Reading substitutions in a minibinder against 7,8-dihydroneopterin aldolase

The surface this minibinder covered on bacterial 7,8-dihydroneopterin aldolase ran from a strand, across a short helix, to the neighbouring loops, and mixed aromatic, aliphatic and charged side chains. All structures and binding outcomes here were computed predictions, and none came from an experiment.

Target sequence: MKCTLMGKIIIEEMEFYAFHGHYQEEQIVGNRFLVDLEMEADLAEPADSDNLNDAVNYQQAYQIIKNEMRRTKSNLLENIGKRILDALYEEMEGIEMASIRIRKLNPPMGGPIKSVGIKMSRKQKNR

Starting binder, 65 residues: NRFMRNLRELDRLGFSEAYVRRIVERMRAIEARGIGDSDEFQLAKAVQRAYARRQGLHELADQLQ

The predicted pose of the binder on its target:
Amino acid sequence: MKCTLMGKIIIEEMEFYAFHGHYQEEQIVGNRFLVDLEMEADLAEPADSDNLNDAVNYQQAYQIIKNEMRRTKSNLLENIGKRILDALYEEMEGIEMASIRIRKLNPPMGGPIKSVGIKMSRKQKNR
Amino acid sequence: NRFMRNLRELDRLGFSEAYVRRIVERMRAIEARGIGDSDEFQLAKAVQRAYARRQGLHELADQLQ
């Protein structure tokens, strides 16, 4: 039985100006987006070693998310969410579960709405 | 020509002065926070500046340098 220290690495309210949306005006004018990320991982090794190289790299996670928010326009928040989850699992190690929330601020929905958003979660595949 | 295509589409959509003002304020806030450095944002700003000028909204256009 191995010793584990399961925990969560949290990045809140990563802000981006991006051009995702179904309507043409959204893709031309752009909008503000907030992204929250939660990654579950075994923290035992970095907690013991105090070595940055042993930890899940949340700075790398931020860069992956930043790149996905900027590189391709999506019509749906679900598509952005899937691309981000795919990229996190492809490029990073040590993530047992990733949960992401993406909010589009002040969306063009015909009325005063502060945001619309989605939450998505995915567990790491077994190999 | 992405600039001209986007500007033509804004002409077709026909934004009110009030809506243009909200967009300009948003873009200025994004620049003030230091997150407006992408090529896509700079294109959007240039398109919006041109649109505002064509609508005679010169004060708003001048706010998007």

Each mutant was made from the working design, meaning the best one so far, and compared with it. Target residues are labelled as such, and all others belong to the binder.

1. A32E, R33S and I35S changed the end of helix 2 and the following loop. A32 had no steady contact, while R33 formed a salt bridge with target E15 and I35 rested against the same glutamate. The mutant was predicted to bind more weakly. No reliable pose emerged, but two small serines would plausibly leave that glutamate without partners.

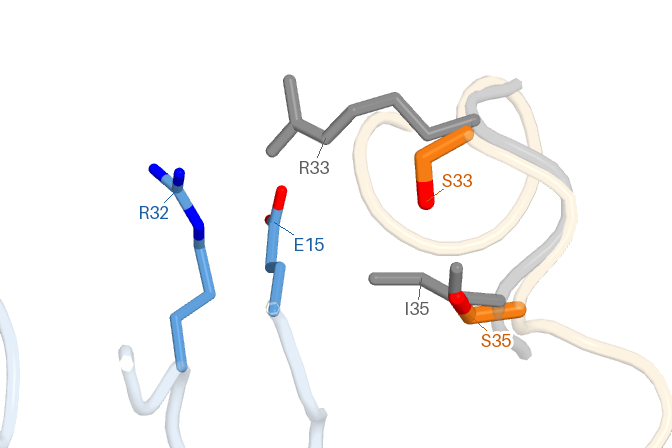
R33S and I35S laid onto the earlier pose near target E15 and R32, with old side chains gray, new ones orange and target residues blue. Only one of the repeated predictions is pictured each time, with dashes for its possible hydrogen bonds; the discussion ignores those that don't recur across predictions.

2. Y19D and R33I, both in helix 2, replaced a hydrogen bond donor to target E25 and the salt bridge partner of target E15. Predicted binding was weaker, and the binder could not be placed with confidence. Putting an acid near one glutamate while taking a positive charge from the other may explain it.

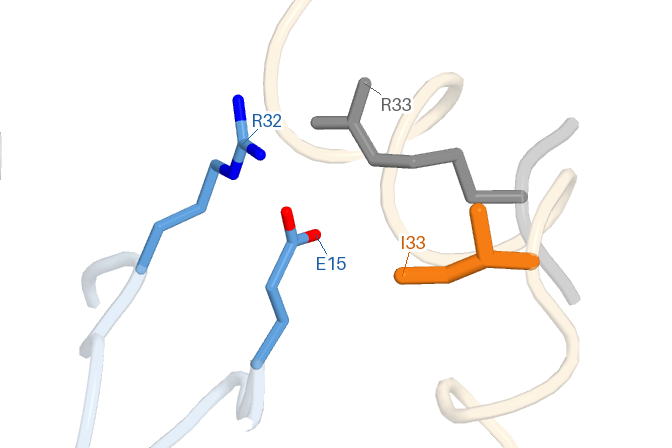
R33I beside target E15 and R32.

3. R26P was paired with A44R. R26, in helix 2, lay against target Y17 and hydrogen bonded to the backbone of target G30, while A44, in helix 3, touched target F19. This pair was predicted to bind more weakly, with an uncertain pose. Proline could have disrupted the helix, or arginine could have crowded the interface.

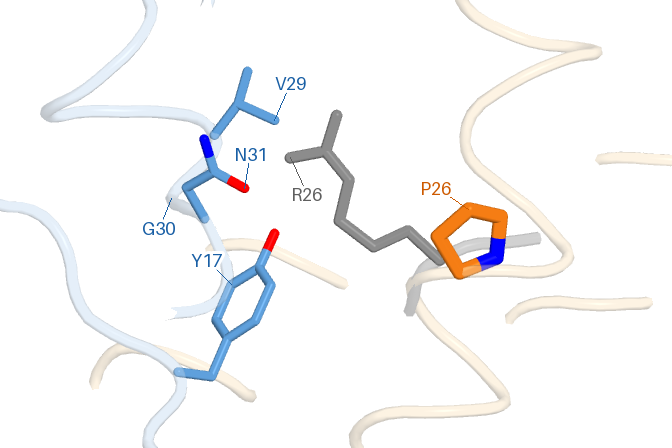
R26P laid onto the earlier pose near target Y17 and G30.

4. I30Q in helix 2 and F41R in helix 3 altered two residues that met target Y17, with I30 also reaching target R32. The mutant was predicted to bind far more weakly. There was no trustworthy pose, though polar replacements probably made a poor setting for the tyrosine ring.

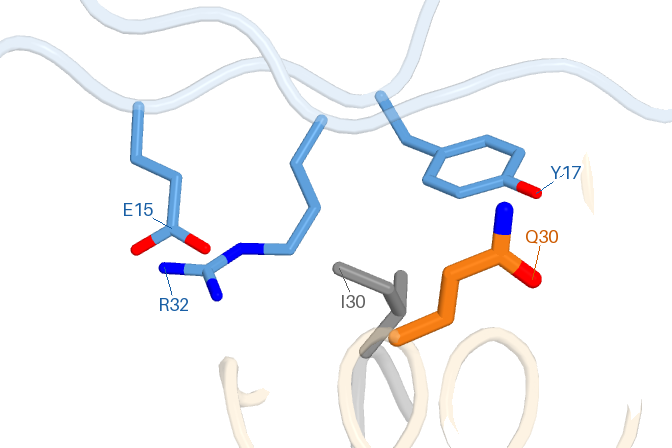
I30Q laid onto the earlier pose near target Y17 and R32.

5. I30A and F41P changed the same two neighbours of target Y17. Predicted binding was far weaker, again without a dependable pose. Proline removed an aromatic ring and may have distorted helix 3, although neither substitution was tested alone.

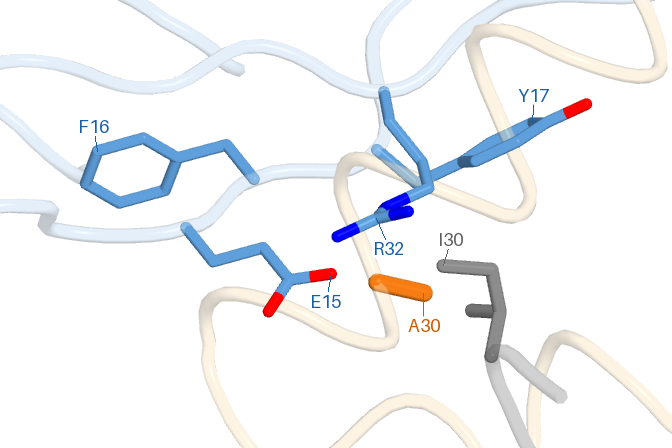
I30A laid onto the earlier pose near target Y17 and R32.

6. F15L, I30A and E40Q came together. The loop residue F15 had touched target E25 and V29, I30 target Y17 and R32, and E40, in helix 3, target F19. The combination was predicted to bind far more tightly and became the working design. L15 had no steady contact, A30 kept target Y17, and Q40 kept target F19. Meanwhile M27 gained target V29, and I35 gained target F16 and Y17. A smaller residue 30 may have let helix 2 settle closer, but the credit belonged to the set. The result also cast suspicion on the proline in mutant 5.

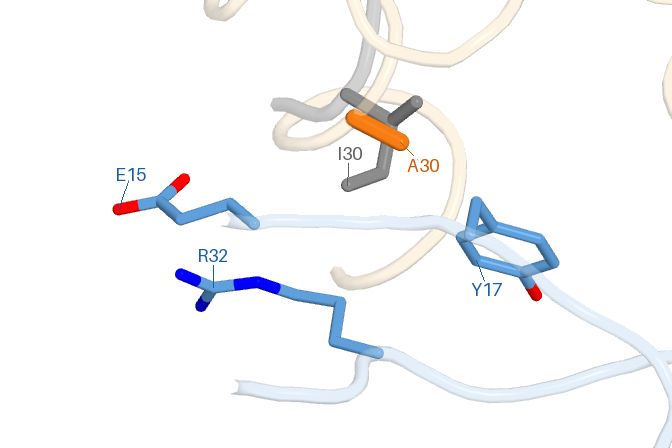
I30A beside target E15, Y17 and R32.

7. A30V, R33S and I35S replaced the alanine on target Y17, the arginine paired with target E15, and the isoleucine spanning target E15, F16 and Y17. This mutant was predicted to bind far more weakly. V30 added target R32, but the serines only grazed target E15, and M27 lost target V29. New helix 1 contacts with target Q24 apparently could not make up for the reduced coverage of the strand.

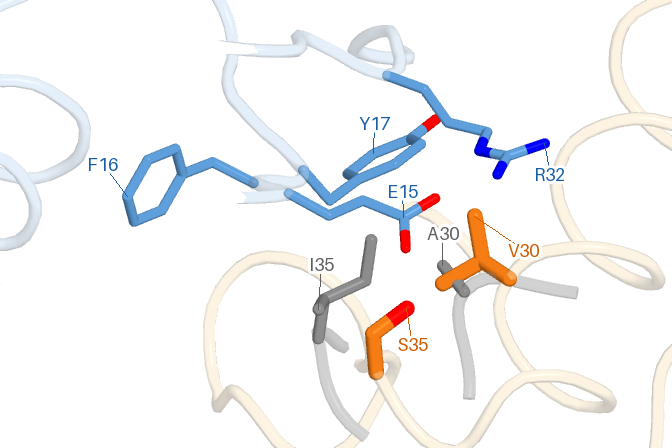
I35S and A30V beside target E15, F16, Y17 and R32.

8. R26V, Q40D and A44N affected two helices. R26 had contacted target Y17 and G30 through R32, Q40 and A44 both met target F19, and A44 also touched target V29. Binding was predicted to be far weaker, and no pose was convincing. Lost hydrogen bonds and three residues less suited to helices were possible causes.

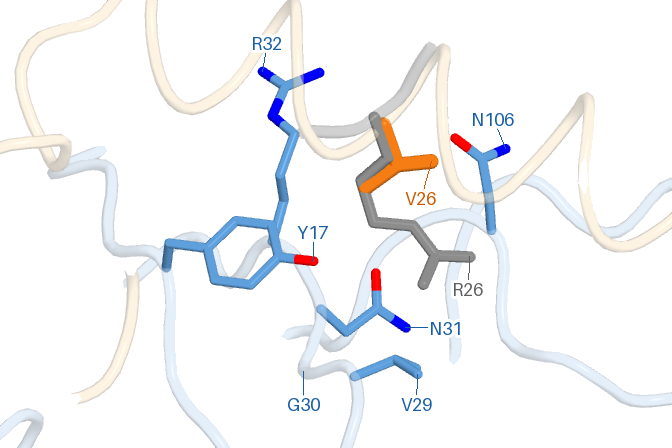
R26V laid onto the earlier pose near target Y17, G30, N31 and R32.

9. M27W and Q40E changed residues resting on target V29 and F19, respectively. The mutant was predicted to bind more weakly. W27 met target Y17 instead, while E40 kept target F19 and formed a salt bridge with target K73. The bulky tryptophan may have fitted less well than flexible methionine, and an added salt bridge did not ensure a gain.

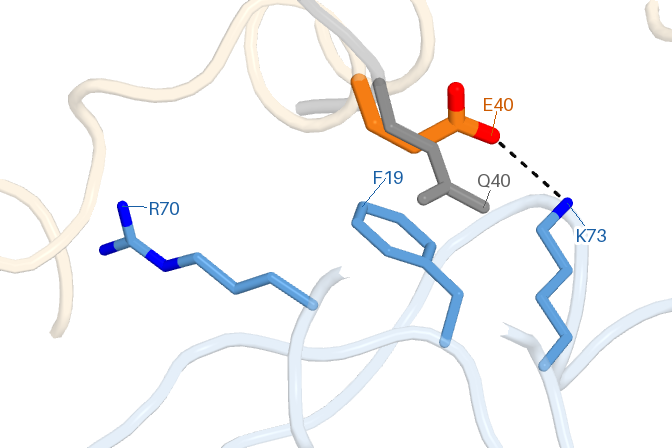
Q40E beside target F19, R70 and K73.

10. Y19K and R26D replaced the tyrosine lying on target E25 and P108 and the arginine contacting target Y17 and G30 through R32. Predicted to bind more tightly, this mutant became the working design. K19 hardly reached target E25, but D26 formed a salt bridge with target R32 and a hydrogen bond with target N106. L13, L15 and A29 gained contacts too, and R33 no longer sat close to target R32. Better charge matching around that target arginine was a likely contributor.

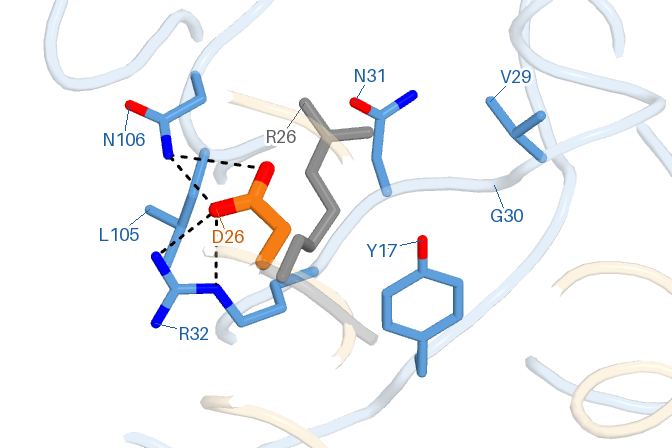
R26D beside target Y17, R32 and N106.

11. E9Q and D26N turned two acids into amides. E9, in helix 1, had touched target Q24 and I28, while D26 engaged target R32 and N106. Predicted binding was essentially unchanged, so the working design stayed. Q9 hydrogen bonded to target Q24, and N26 to target R32 and the backbone of target L105 and N106. Neutral hydrogen bonds seemed able to stand in for the salt bridge.

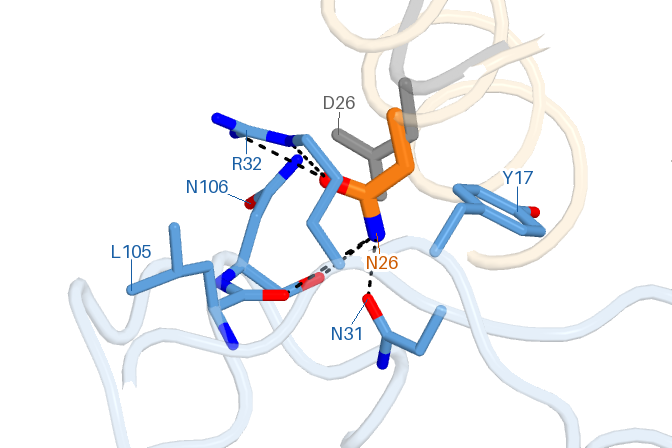
D26N beside target R32, L105 and N106.

12. L13I and D26R changed the helix 1 leucine on target Q24 and E25 and the aspartate paired with target R32. The pair was predicted to bind more weakly. I13 kept both contacts, while R26 returned to its earlier partners, giving up the salt bridge and target N106. A29 lost target R32 and R33 again sat near it, suggesting unfavourable crowding of positive charge.

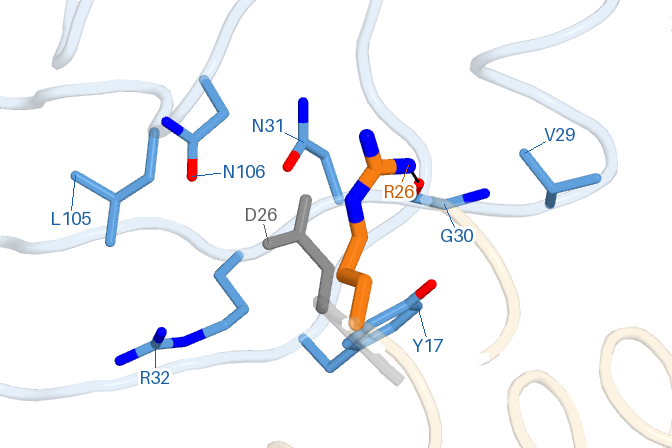
D26R beside target G30, N31, R32 and N106.

13. D26R was combined with Q48F, replacing the partner of target R32 and N106 and a helix 3 glutamine that only brushed target V29. The mutant was predicted to bind about as tightly and was not kept. R26 met target Y17, G30 and N31, and F48 lay on target V29, while L10, L13 and L15 each lost a contact. The phenylalanine may have offset a cost from the arginine.

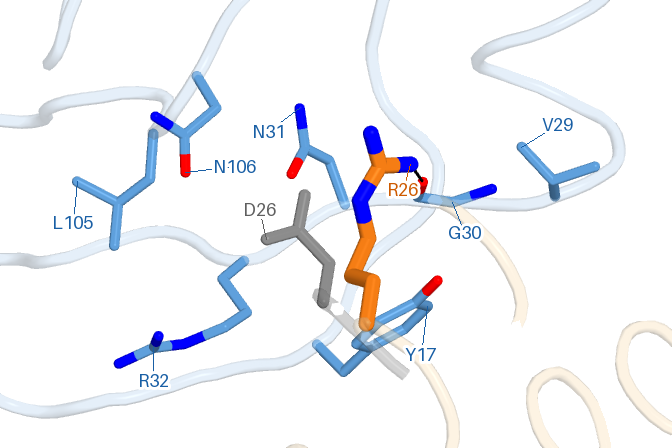
D26R beside target Y17, G30, N31 and R32.

14. N6D and K19Y changed a helix 1 residue on target I28 and the lysine that scarcely met target E25. This mutant was predicted to bind more tightly, and both substitutions were carried forward. D6 kept target I28 and Y19 lay against target E25 and P108, although I35 lost target Y17. The ring probably filled that space better than lysine, while the contacts did not explain any effect of N6D.

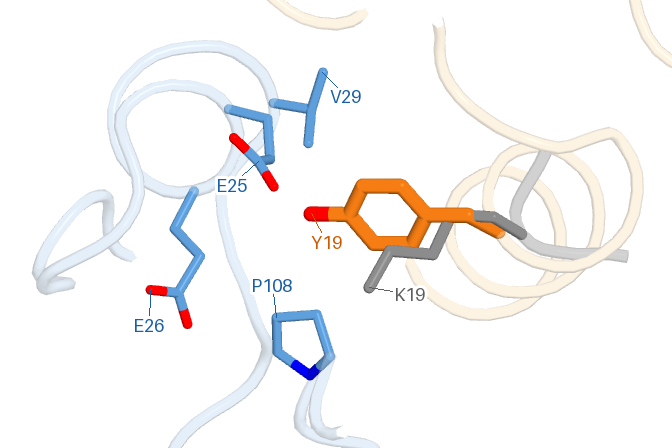
K19Y beside target E25 and P108.

15. Y19I and R33Y replaced the ring on target E25 and P108 and the arginine paired with target E15. The prediction was for far weaker binding. I19 made no lasting contact, and Y33 touched target E15 without a salt bridge. Shorter reach at one position and lost charge at the other could both have contributed.

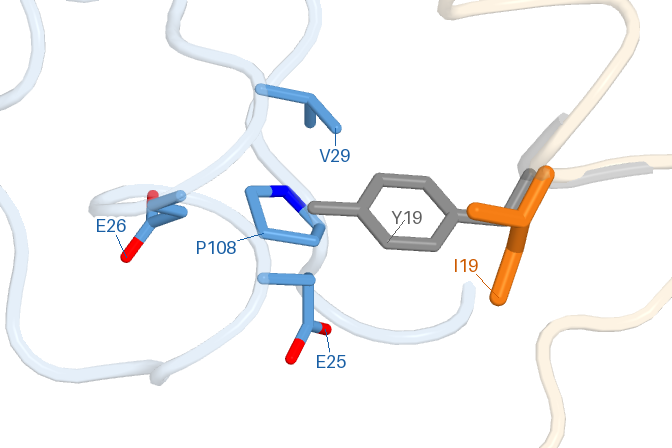
Y19I beside target E25 and P108.

16. L10G and I35Y altered opposite ends of the interface. L10, in helix 1, had covered target E25, I28 and V29, and I35 target E15 and F16. The mutant was predicted to bind far more weakly, in a shifted pose. Y35 gained hydrogen bonds to target E15 and R32, but G10 had no steady contact, and D6 and E9 lost theirs. Glycine likely removed a hydrophobic anchor and loosened helix 1, though the larger tyrosine could also have moved the binder.

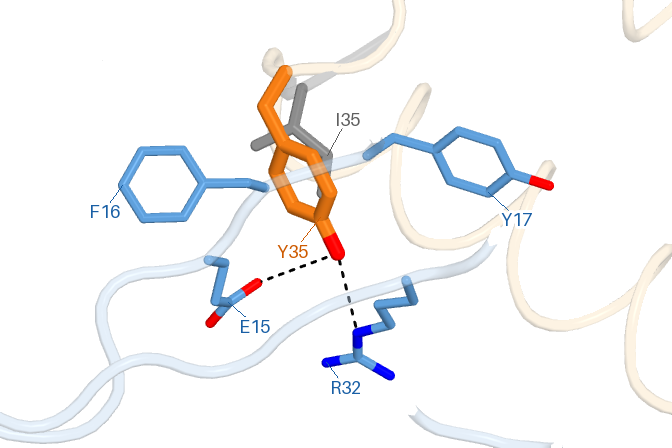
I35Y beside target E15, F16, Y17 and R32.

17. R22Y and F41L replaced a helix 2 arginine hydrogen bonded to the backbone of target N106 and the phenylalanine on target Y17. Predicted binding was far weaker. Both new residues touched the same partners, but the hydrogen bond vanished, the pose moved, and L13, D26 and A29 each lost a contact. That bond, the aromatic pairing or both may have held the binder in position.

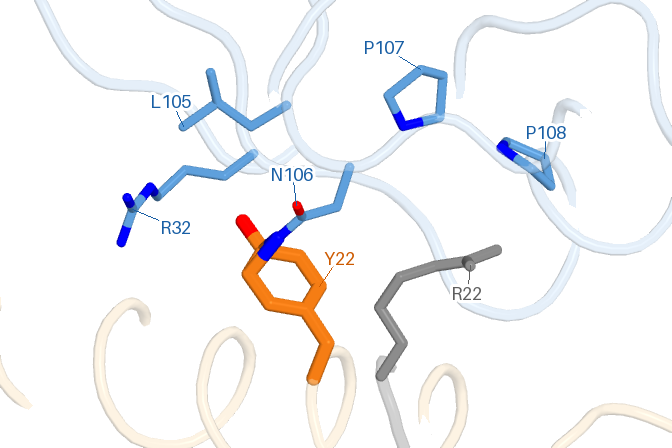
R22Y beside target R32, N106 and P108.

The best design overall was mutant 14, predicted to bind far more tightly than the start, with a confidently modelled interface. It carried N6D, F15L, R26D, I30A and E40Q, with position 19 back at tyrosine.

Final binder: NRFMRDLRELDRLGLSEAYVRRIVEDMRAAEARGIGDSDQFQLAKAVQRAYARRQGLHELADQLQ

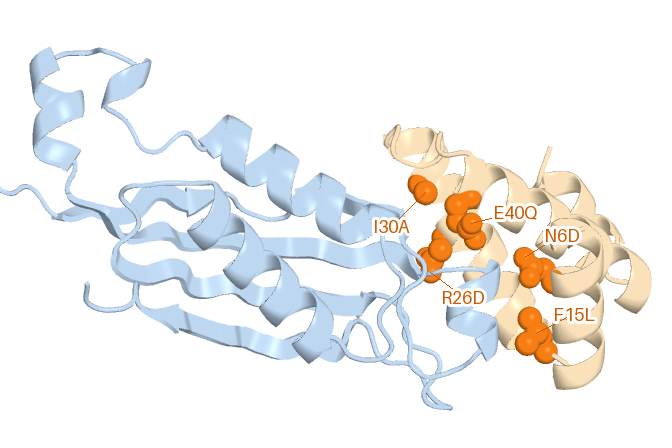
The final complex, with the target pale blue, the binder pale orange and side chains that differ from the start as orange spheres.

What this target wanted had to be inferred from grouped substitutions. Along its helix, the predictions favoured hydrophobic cover of target E25, I28 and V29 by L10, L13, I23 and M27, with Y19 reaching target P108. Around target Y17 they favoured a small A30 and an aromatic F41, with I35 further along the strand. Beside target F19 they favoured a neutral Q40 and a small A44.

Among polar contacts, the predictions favoured R33 opposite target E15, R22 at the backbone of target N106, and aspartate or asparagine at position 26 for target R32 and N106. They went against mutants that put proline or glycine in the contacting helices, removed R33, shrank I35 to serine, or added bulk at positions 27 or 44.